User: The target is an acyl carrier protein from Micromonosporaceae. What kind of site does it offer this 74-residue minibinder?

Target sequence: MPQETSAARLRALAAEVFEVQPEEVTDRASFYEDLGVDSLQKVELVVRIERQLGVKLTDDEAAGMRDIGDAFAVLRSRGLSVGP

Starting binder sequence: SEVVFKVYDDKGEELEGVKYYEVEPDPEEDQIEYYLAYEKNDKEKYARVIVYNDGTYEIISQSGNVEIEVIIEN

Predicted structure:
């Protein structure tokens, strides 16, 4: 069966990991500059995404993930369905 | 026990600010995966290391042309 998730679900996950409100996790909100995320929190998000969706991101994909919009793009490039 | 990670560049110099996240294992696993983050040349780099119960380890992936030292302390 194809793997799927939603933007709302991913925002909620990011908000939980980053300890912010989901409304703060907009597509263009930079993890480091706008949300005050550190590298360990970003790694935790990557791990949580991988565990929930059964995927492994490359080190370059993780490094290039600067906001949640980047996360959507990476997952879609892997063939996952990311809905609203 | 305690795990310490040290990362060295291609000149043998130890990188500062190496951080790691311990991935919670499934209940049946007897190994722990660590996800390391470090900087080299002002660029963010990552590595993944598995540490086994017998005190051995395996580097699954790494970026940035570095050498990773894994020290397991009692």
């Amino acid at each position: 069966m194809p793997q799927e998730t939603s933007a709302a679900r991913l925002r909620a996950l990011a908000a939980e990991v980053f300890e912010v409100q989901p409304e703060e996790v907009t597509d263009r909100a930079s993890f480091y500059e706008d949300l005050g995320v550190d590298s360990l929190q970003k790694v935790e998000l990557v791990v949580r995404i991988e565990r929930q969706l059964g995927v492994k991101l490359t080190d370059d994909e993780a490094a290039g993930m600067r906001d949640i919009g980047d996360a959507f793009a990476v997952l879609r490039s892997r063939g996952l369905s990311v809905g609203p | 026990s305690e795990v310490v990670f040290k990362v060295y560049d291609d000149k043998g110099e130890e990188l500062e600010g190496v951080k790691y996240y311990e991935v919670e294992p499934d209940p049946e696993e007897d190994q722990i995966e660590y996800y390391l983050a470090y900087e080299k040349n002002d660029k963010e780099k990552y590595a993944r290391v598995i540490v086994y119960n017998d005190g051995t380890y395996e580097i699954i992936s790494q970026s940035g042309n570095v050498e990773i030292e894994v020290i397991i302390e009692n």

Expert: The site is mostly helical, with the target's hydrophobic Leu40, Val43, Val46 and Val47 among charged residues such as Lys42, Glu44, Glu50, Arg51 and Asp59. The binder meets it with strands and a loop. Nothing here is measured in a lab: the structures are computed, and each effect is judged by how a prediction model rates the interface. Each candidate is compared with the incumbent, the best design so far.

User: What happens on changing the binder's serine 61 to asparagine?

Expert: Ser61 only grazes the target's Asp59. The change is predicted to diminish binding, so the starting design stays. No reliable bound arrangement emerges, leaving the cause unclear.

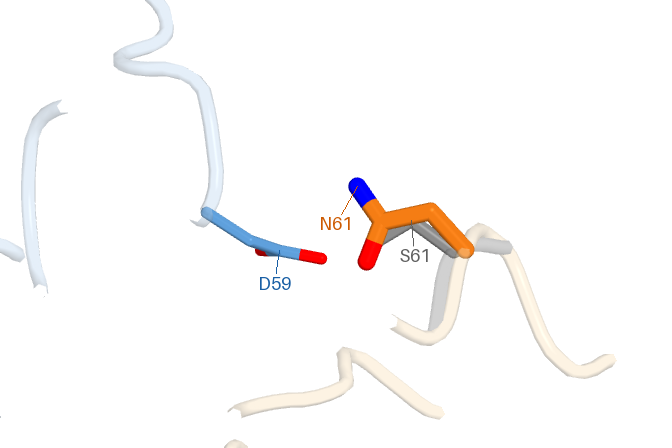
Serine 61 to asparagine, overlaid on the earlier pose near target Asp59, with the old side chain gray, the new one orange and target residues blue. In every panel, a dashed line is a polar contact in that particular model; the text follows the consensus of the predictions, so the two can differ.

User: And the binder's glutamate 44 to tyrosine?

Expert: This glutamate rests against the target's Tyr32, hydrogen-bonds to it and forms a salt bridge with its Lys42. The candidate is a poorer predicted binder. Its placement is uncertain, but a neutral ring presumably cannot replace the charge pairing.

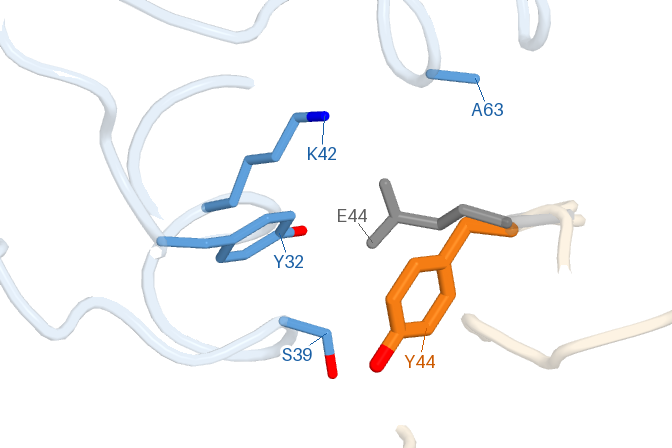
Glutamate 44 to tyrosine, overlaid on the earlier pose near target Tyr32 and Lys42.

User: How about tyrosine 35 to alanine?

Expert: Tyr35, on the third strand, lies across the target's Val43, Val46 and Val47. This candidate is predicted to bind worse. It has no dependable pose, though a methyl group probably leaves too much of that patch uncovered.

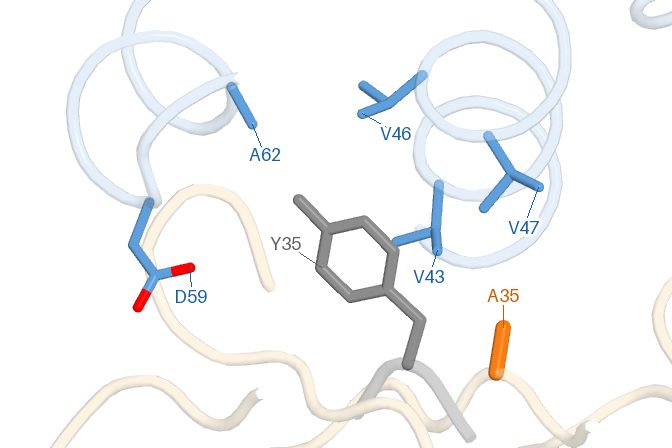
Tyrosine 35 to alanine, with target Val43, Val46 and Val47.

User: What does glutamine 62 to proline do?

Expert: Gln62, on the fifth strand, brushes the target's Asp59. The change is expected to reduce affinity. The modelled complex is too uncertain to interpret, but proline lacks a backbone amide hydrogen and may disturb the strand.

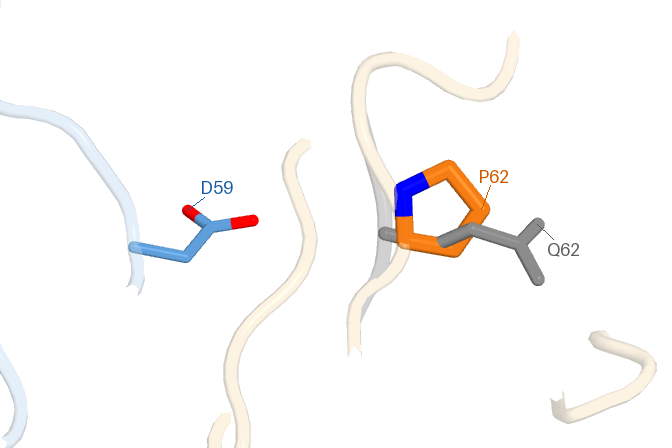
Glutamine 62 to proline, overlaid on the earlier pose near target Asp59.

User: What about tyrosine 35 to arginine?

Expert: This again replaces the ring covering the target's Val43, Val46 and Val47. It is predicted to boost binding, and the candidate becomes the incumbent. Arg35 lies against Val43 and Val47 and forms a salt bridge with target Glu50. Meanwhile, binder Arg48 loses its own bridge to Glu50 and its hydrogen bond to the backbone of target Leu57. Unlike alanine, arginine seems long enough to cover the valines while bringing a complementary charge to their edge.

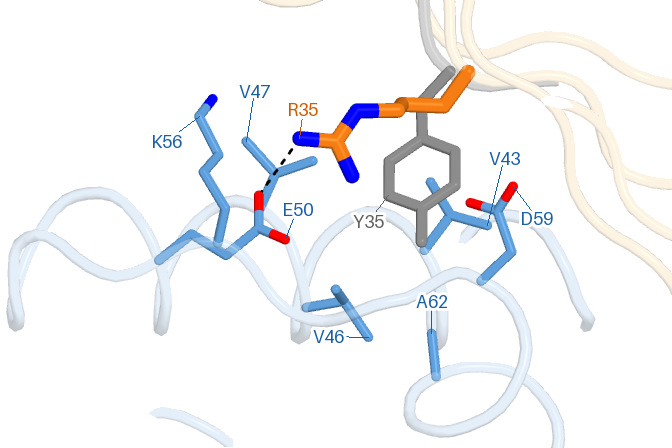
Tyrosine 35 to arginine, with target Val43, Val47 and Glu50.

User: With Arg35 in place, what about tyrosine 21 to alanine?

Expert: Tyr21, on the second strand, sits against the target's Val43, Glu44 and Val47. The candidate is predicted to bind far worse. It cannot be placed reliably, and the likely cause is the loss of the ring's broad packing surface.

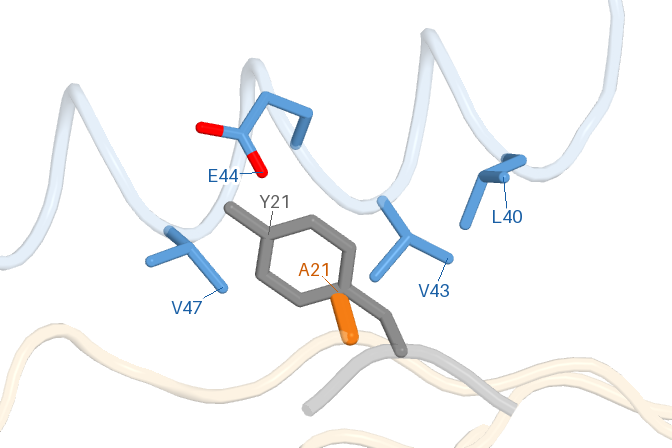
Tyrosine 21 to alanine, with target Val43, Glu44 and Val47.

User: And tyrosine 46 to tryptophan?

Expert: Tyr46, on the fourth strand, contacts the target's Val43, Asp59, Ala62 and Ala63. Predicted binding is about the same, so tyrosine stays. Tryptophan keeps those partners and also reaches target Lys42 and Val46, while binder Gln62 gains a backbone hydrogen bond to Asp59. Extra contacts need not make a better design.

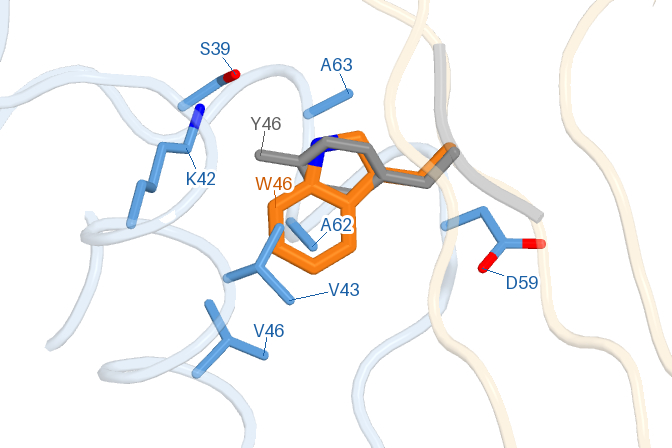
Tyrosine 46 to tryptophan, with target Lys42, Val43, Val46 and Asp59.

User: What comes of glutamate 24 to methionine?

Expert: Glu24, in a loop, hydrogen-bonds through its backbone to the target's Arg51. The change is expected to reduce affinity. Methionine keeps that bond, so the contacts do not explain the result; losing a negative charge near Arg51 may matter.

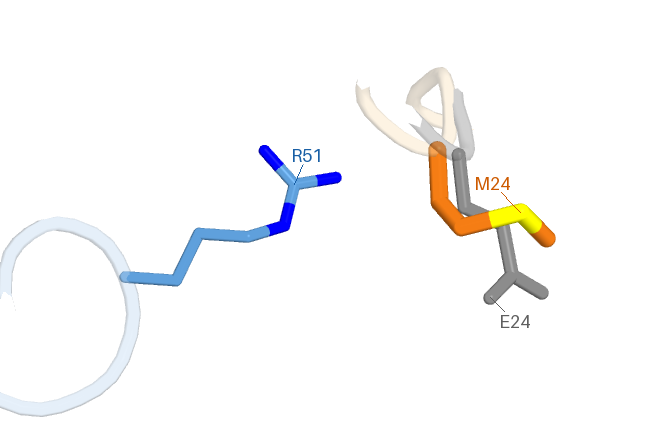
Glutamate 24 to methionine, with target Arg51.

User: How does tyrosine 20 to alanine fare?

Expert: Tyr20, on the second strand, has only marginal contact with the target's Leu40. This candidate is a better predicted binder and takes over as incumbent, carrying Ala20 and Arg35. Alanine likewise just skims Leu40, while binder Gln62 gains a backbone hydrogen bond to target Asp59. The benefit may be indirect, perhaps through a small shift in how the binder sits.

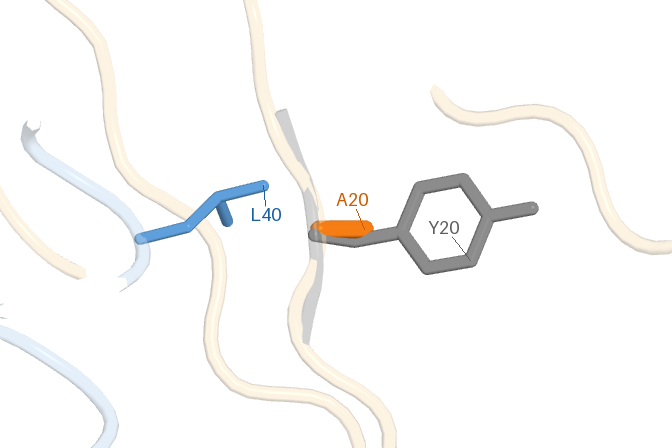
Tyrosine 20 to alanine, with target Leu40.

User: What about valine 23 to glutamate?

Expert: Val23, in the loop, leans on the target's Val47. The change is predicted to diminish binding. Glu23 still touches Val47, and binder Tyr21 and Ser63 pick up contacts with target Leu40 and Asp59, respectively. However, binder Ser61 and Gln62 lose their hydrogen bonds to Asp59. A charge may suit this hydrophobic neighbor poorly and shift the wider interface.

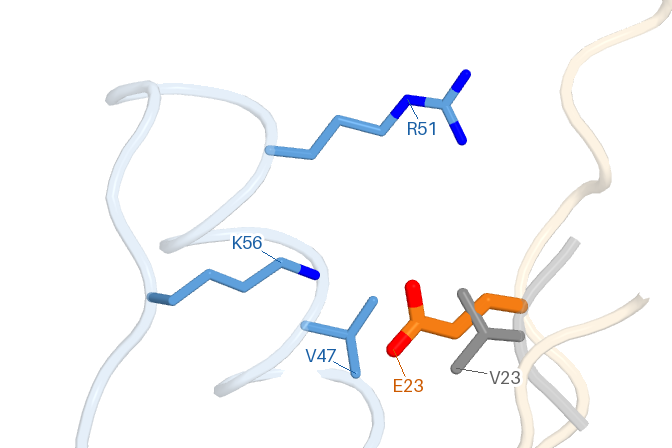
Valine 23 to glutamate, with target Val47, Arg51 and Lys56.

User: And tyrosine 21 to arginine?

Expert: The incumbent's ring spans the target's Val43, Glu44 and Val47. The candidate is a far poorer predicted binder. Arg21 contacts target Glu44 and forms a salt bridge with it but leaves both valines, and binder Gln62 loses its bond to target Asp59. The charge pair apparently cannot make up for the hydrophobic packing.

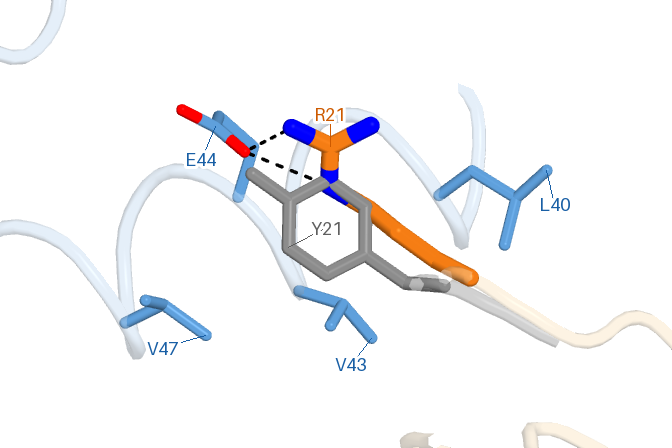
Tyrosine 21 to arginine, with target Val43, Glu44 and Val47.

User: What does tyrosine 46 to tryptophan do now that Ala20 is present?

Expert: Tyr46 still meets the target's Val43, Asp59, Ala62 and Ala63. Expected affinity is again essentially unchanged, and the incumbent stays. Tryptophan adds target Lys42 and Val46 as before, and binder Glu44 now touches target Ala63. Either aromatic ring seems sufficient here.

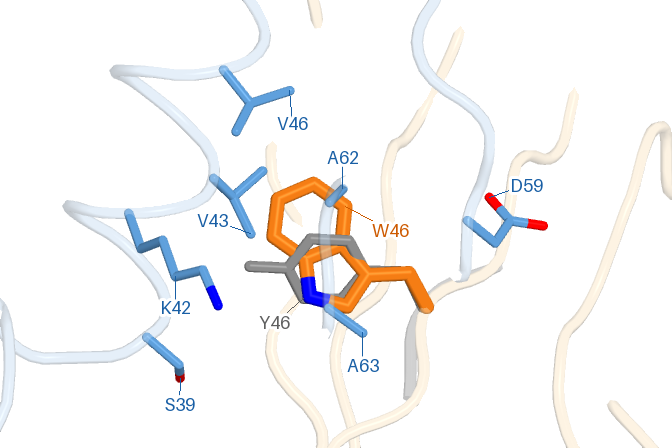
Tyrosine 46 to tryptophan, with target Lys42, Val46, Ala62 and Ala63.

User: How about alanine 47 to lysine?

Expert: Ala47, on the fourth strand, scarcely reaches the target's Asp59. This candidate is predicted to bind worse. Lysine also makes only glancing contact, without a salt bridge, and binder Gln62 loses its backbone bond to Asp59. That loss may contribute, with nothing gained to offset it.

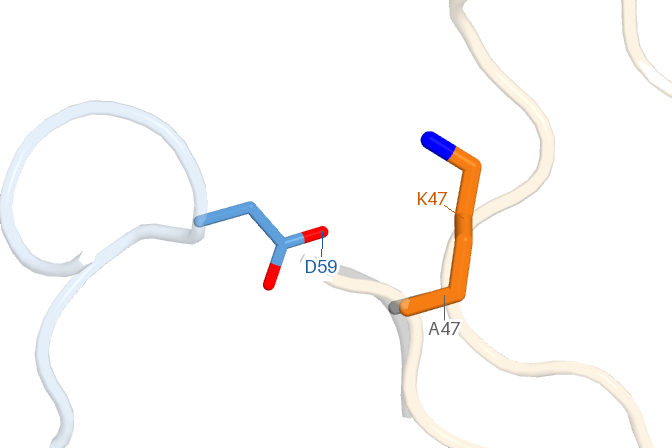
Alanine 47 to lysine, with target Asp59.

User: What happens with proline 25 to glutamate?

Expert: Pro25, in the loop, lightly touches the target's Arg51. The change is expected to reduce affinity. Glu25 forms a salt bridge with Arg51, but binder Arg35 loses its packing against target Val47, although it also escapes the nearby positive charge of target Lys56. Proline's rigidity may help hold this region in a useful shape.

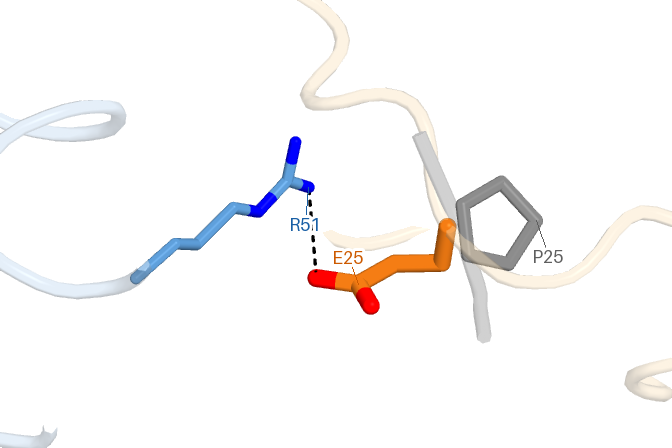
Proline 25 to glutamate, with target Arg51.

User: And aspartate 26 to tyrosine?

Expert: Asp26, in the same loop, has a salt bridge with the target's Arg51. Predicted binding stays roughly level, so the change is not kept. Tyrosine lies against Arg51 instead, which suggests that packing can stand in for this charge pair.

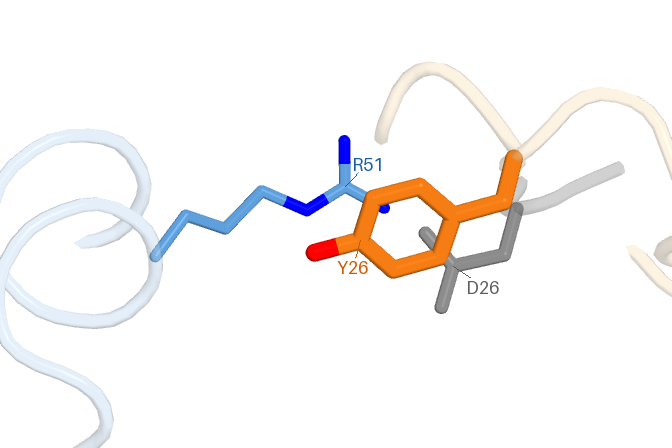
Aspartate 26 to tyrosine, with target Arg51.

User: What about tyrosine 21 to lysine?

Expert: Tyr21 covers the target's Val43, Glu44 and Val47. The candidate is a poorer predicted binder. Lysine retains contact with Val43 and Glu44, adding a salt bridge to the latter, but misses Val47. Keeping some valine contact may be why it costs less than arginine does.

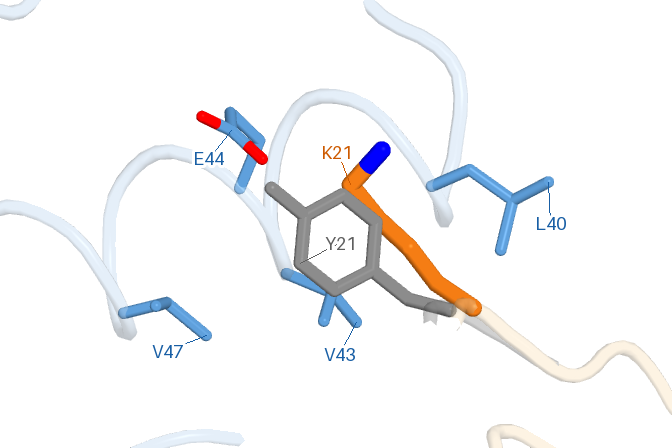
Tyrosine 21 to lysine, with target Val43, Glu44 and Val47.

User: And the binder's glutamate 44 to arginine?

Expert: The glutamate pairs with the target's Lys42, and both touches and hydrogen-bonds to its Tyr32. Reversing the charge is predicted to diminish binding greatly. There is no trustworthy pose to inspect, but repulsion from Lys42 would fit a heavier penalty than neutral tyrosine incurs.

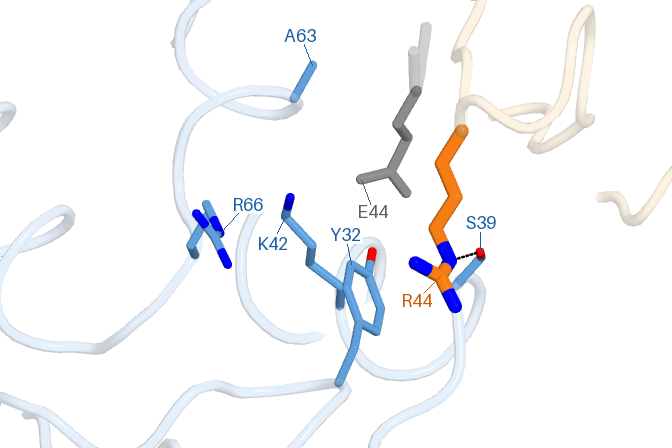
Glutamate 44 to arginine, with target Tyr32, Lys42 and Arg66.

User: What does alanine 37 to leucine do?

Expert: Ala37, on the third strand, only just reaches the target's Val43. The change is expected to enhance affinity, and this candidate becomes the incumbent. Leu37 settles against the target's Ser39, Leu40 and Val43. The larger hydrophobic side chain probably fills space that alanine leaves open.

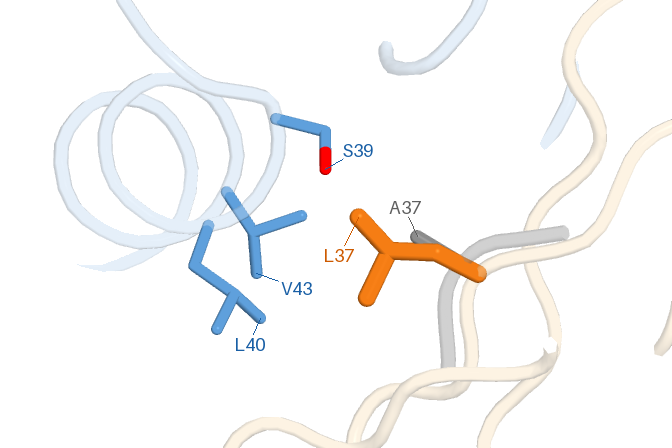
Alanine 37 to leucine, with target Ser39, Leu40 and Val43.

User: Which design is best overall?

Expert: It combines tyrosine 20 to alanine, tyrosine 35 to arginine and alanine 37 to leucine. It is predicted to bind far better than the starting design, and its interface is modelled with confidence.

Final binder sequence: SEVVFKVYDDKGEELEGVKAYEVEPDPEEDQIEYRLLYEKNDKEKYARVIVYNDGTYEIISQSGNVEIEVIIEN

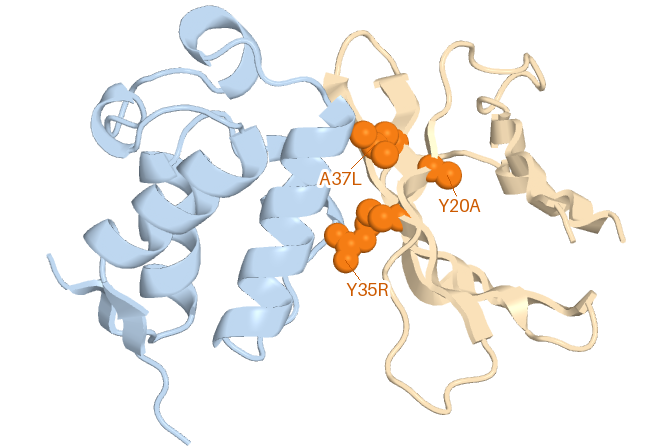
The whole final complex, with the target pale blue, the binder pale orange and the side chains that differ from the start as orange spheres.

User: What does this target want from a binder?

Expert: The predictions favor covering the hydrophobic patch around the target's Val43. On the binder, that means tyrosine at 21, leucine at 37 and an aromatic ring at 46, where tyrosine and tryptophan fare alike. Position 35 suits arginine, which combines packing with a salt bridge to target Glu50, and the binder's nonpolar Val23 suits target Val47.

Around that patch, they favor glutamate at binder position 44, facing target Tyr32 and Lys42. Alanine is preferred to tyrosine at 20, probably for indirect reasons, while position 26 accepts aspartate or tyrosine. The final model also has binder Lys19 meeting target Ser39 and Leu40, and binder Ser61 and Gln62 hydrogen-bonding to target Asp59.

The predictions argue against shrinking binder positions 21 or 35 to alanine, removing or reversing the charge at 44, and putting methionine at 24, asparagine at 61 or proline at 62. They also discourage adding a charge merely because an opposite one lies nearby, as at 21, 23, 25 and 47. A new salt bridge appears to help only when the target's valines stay well covered.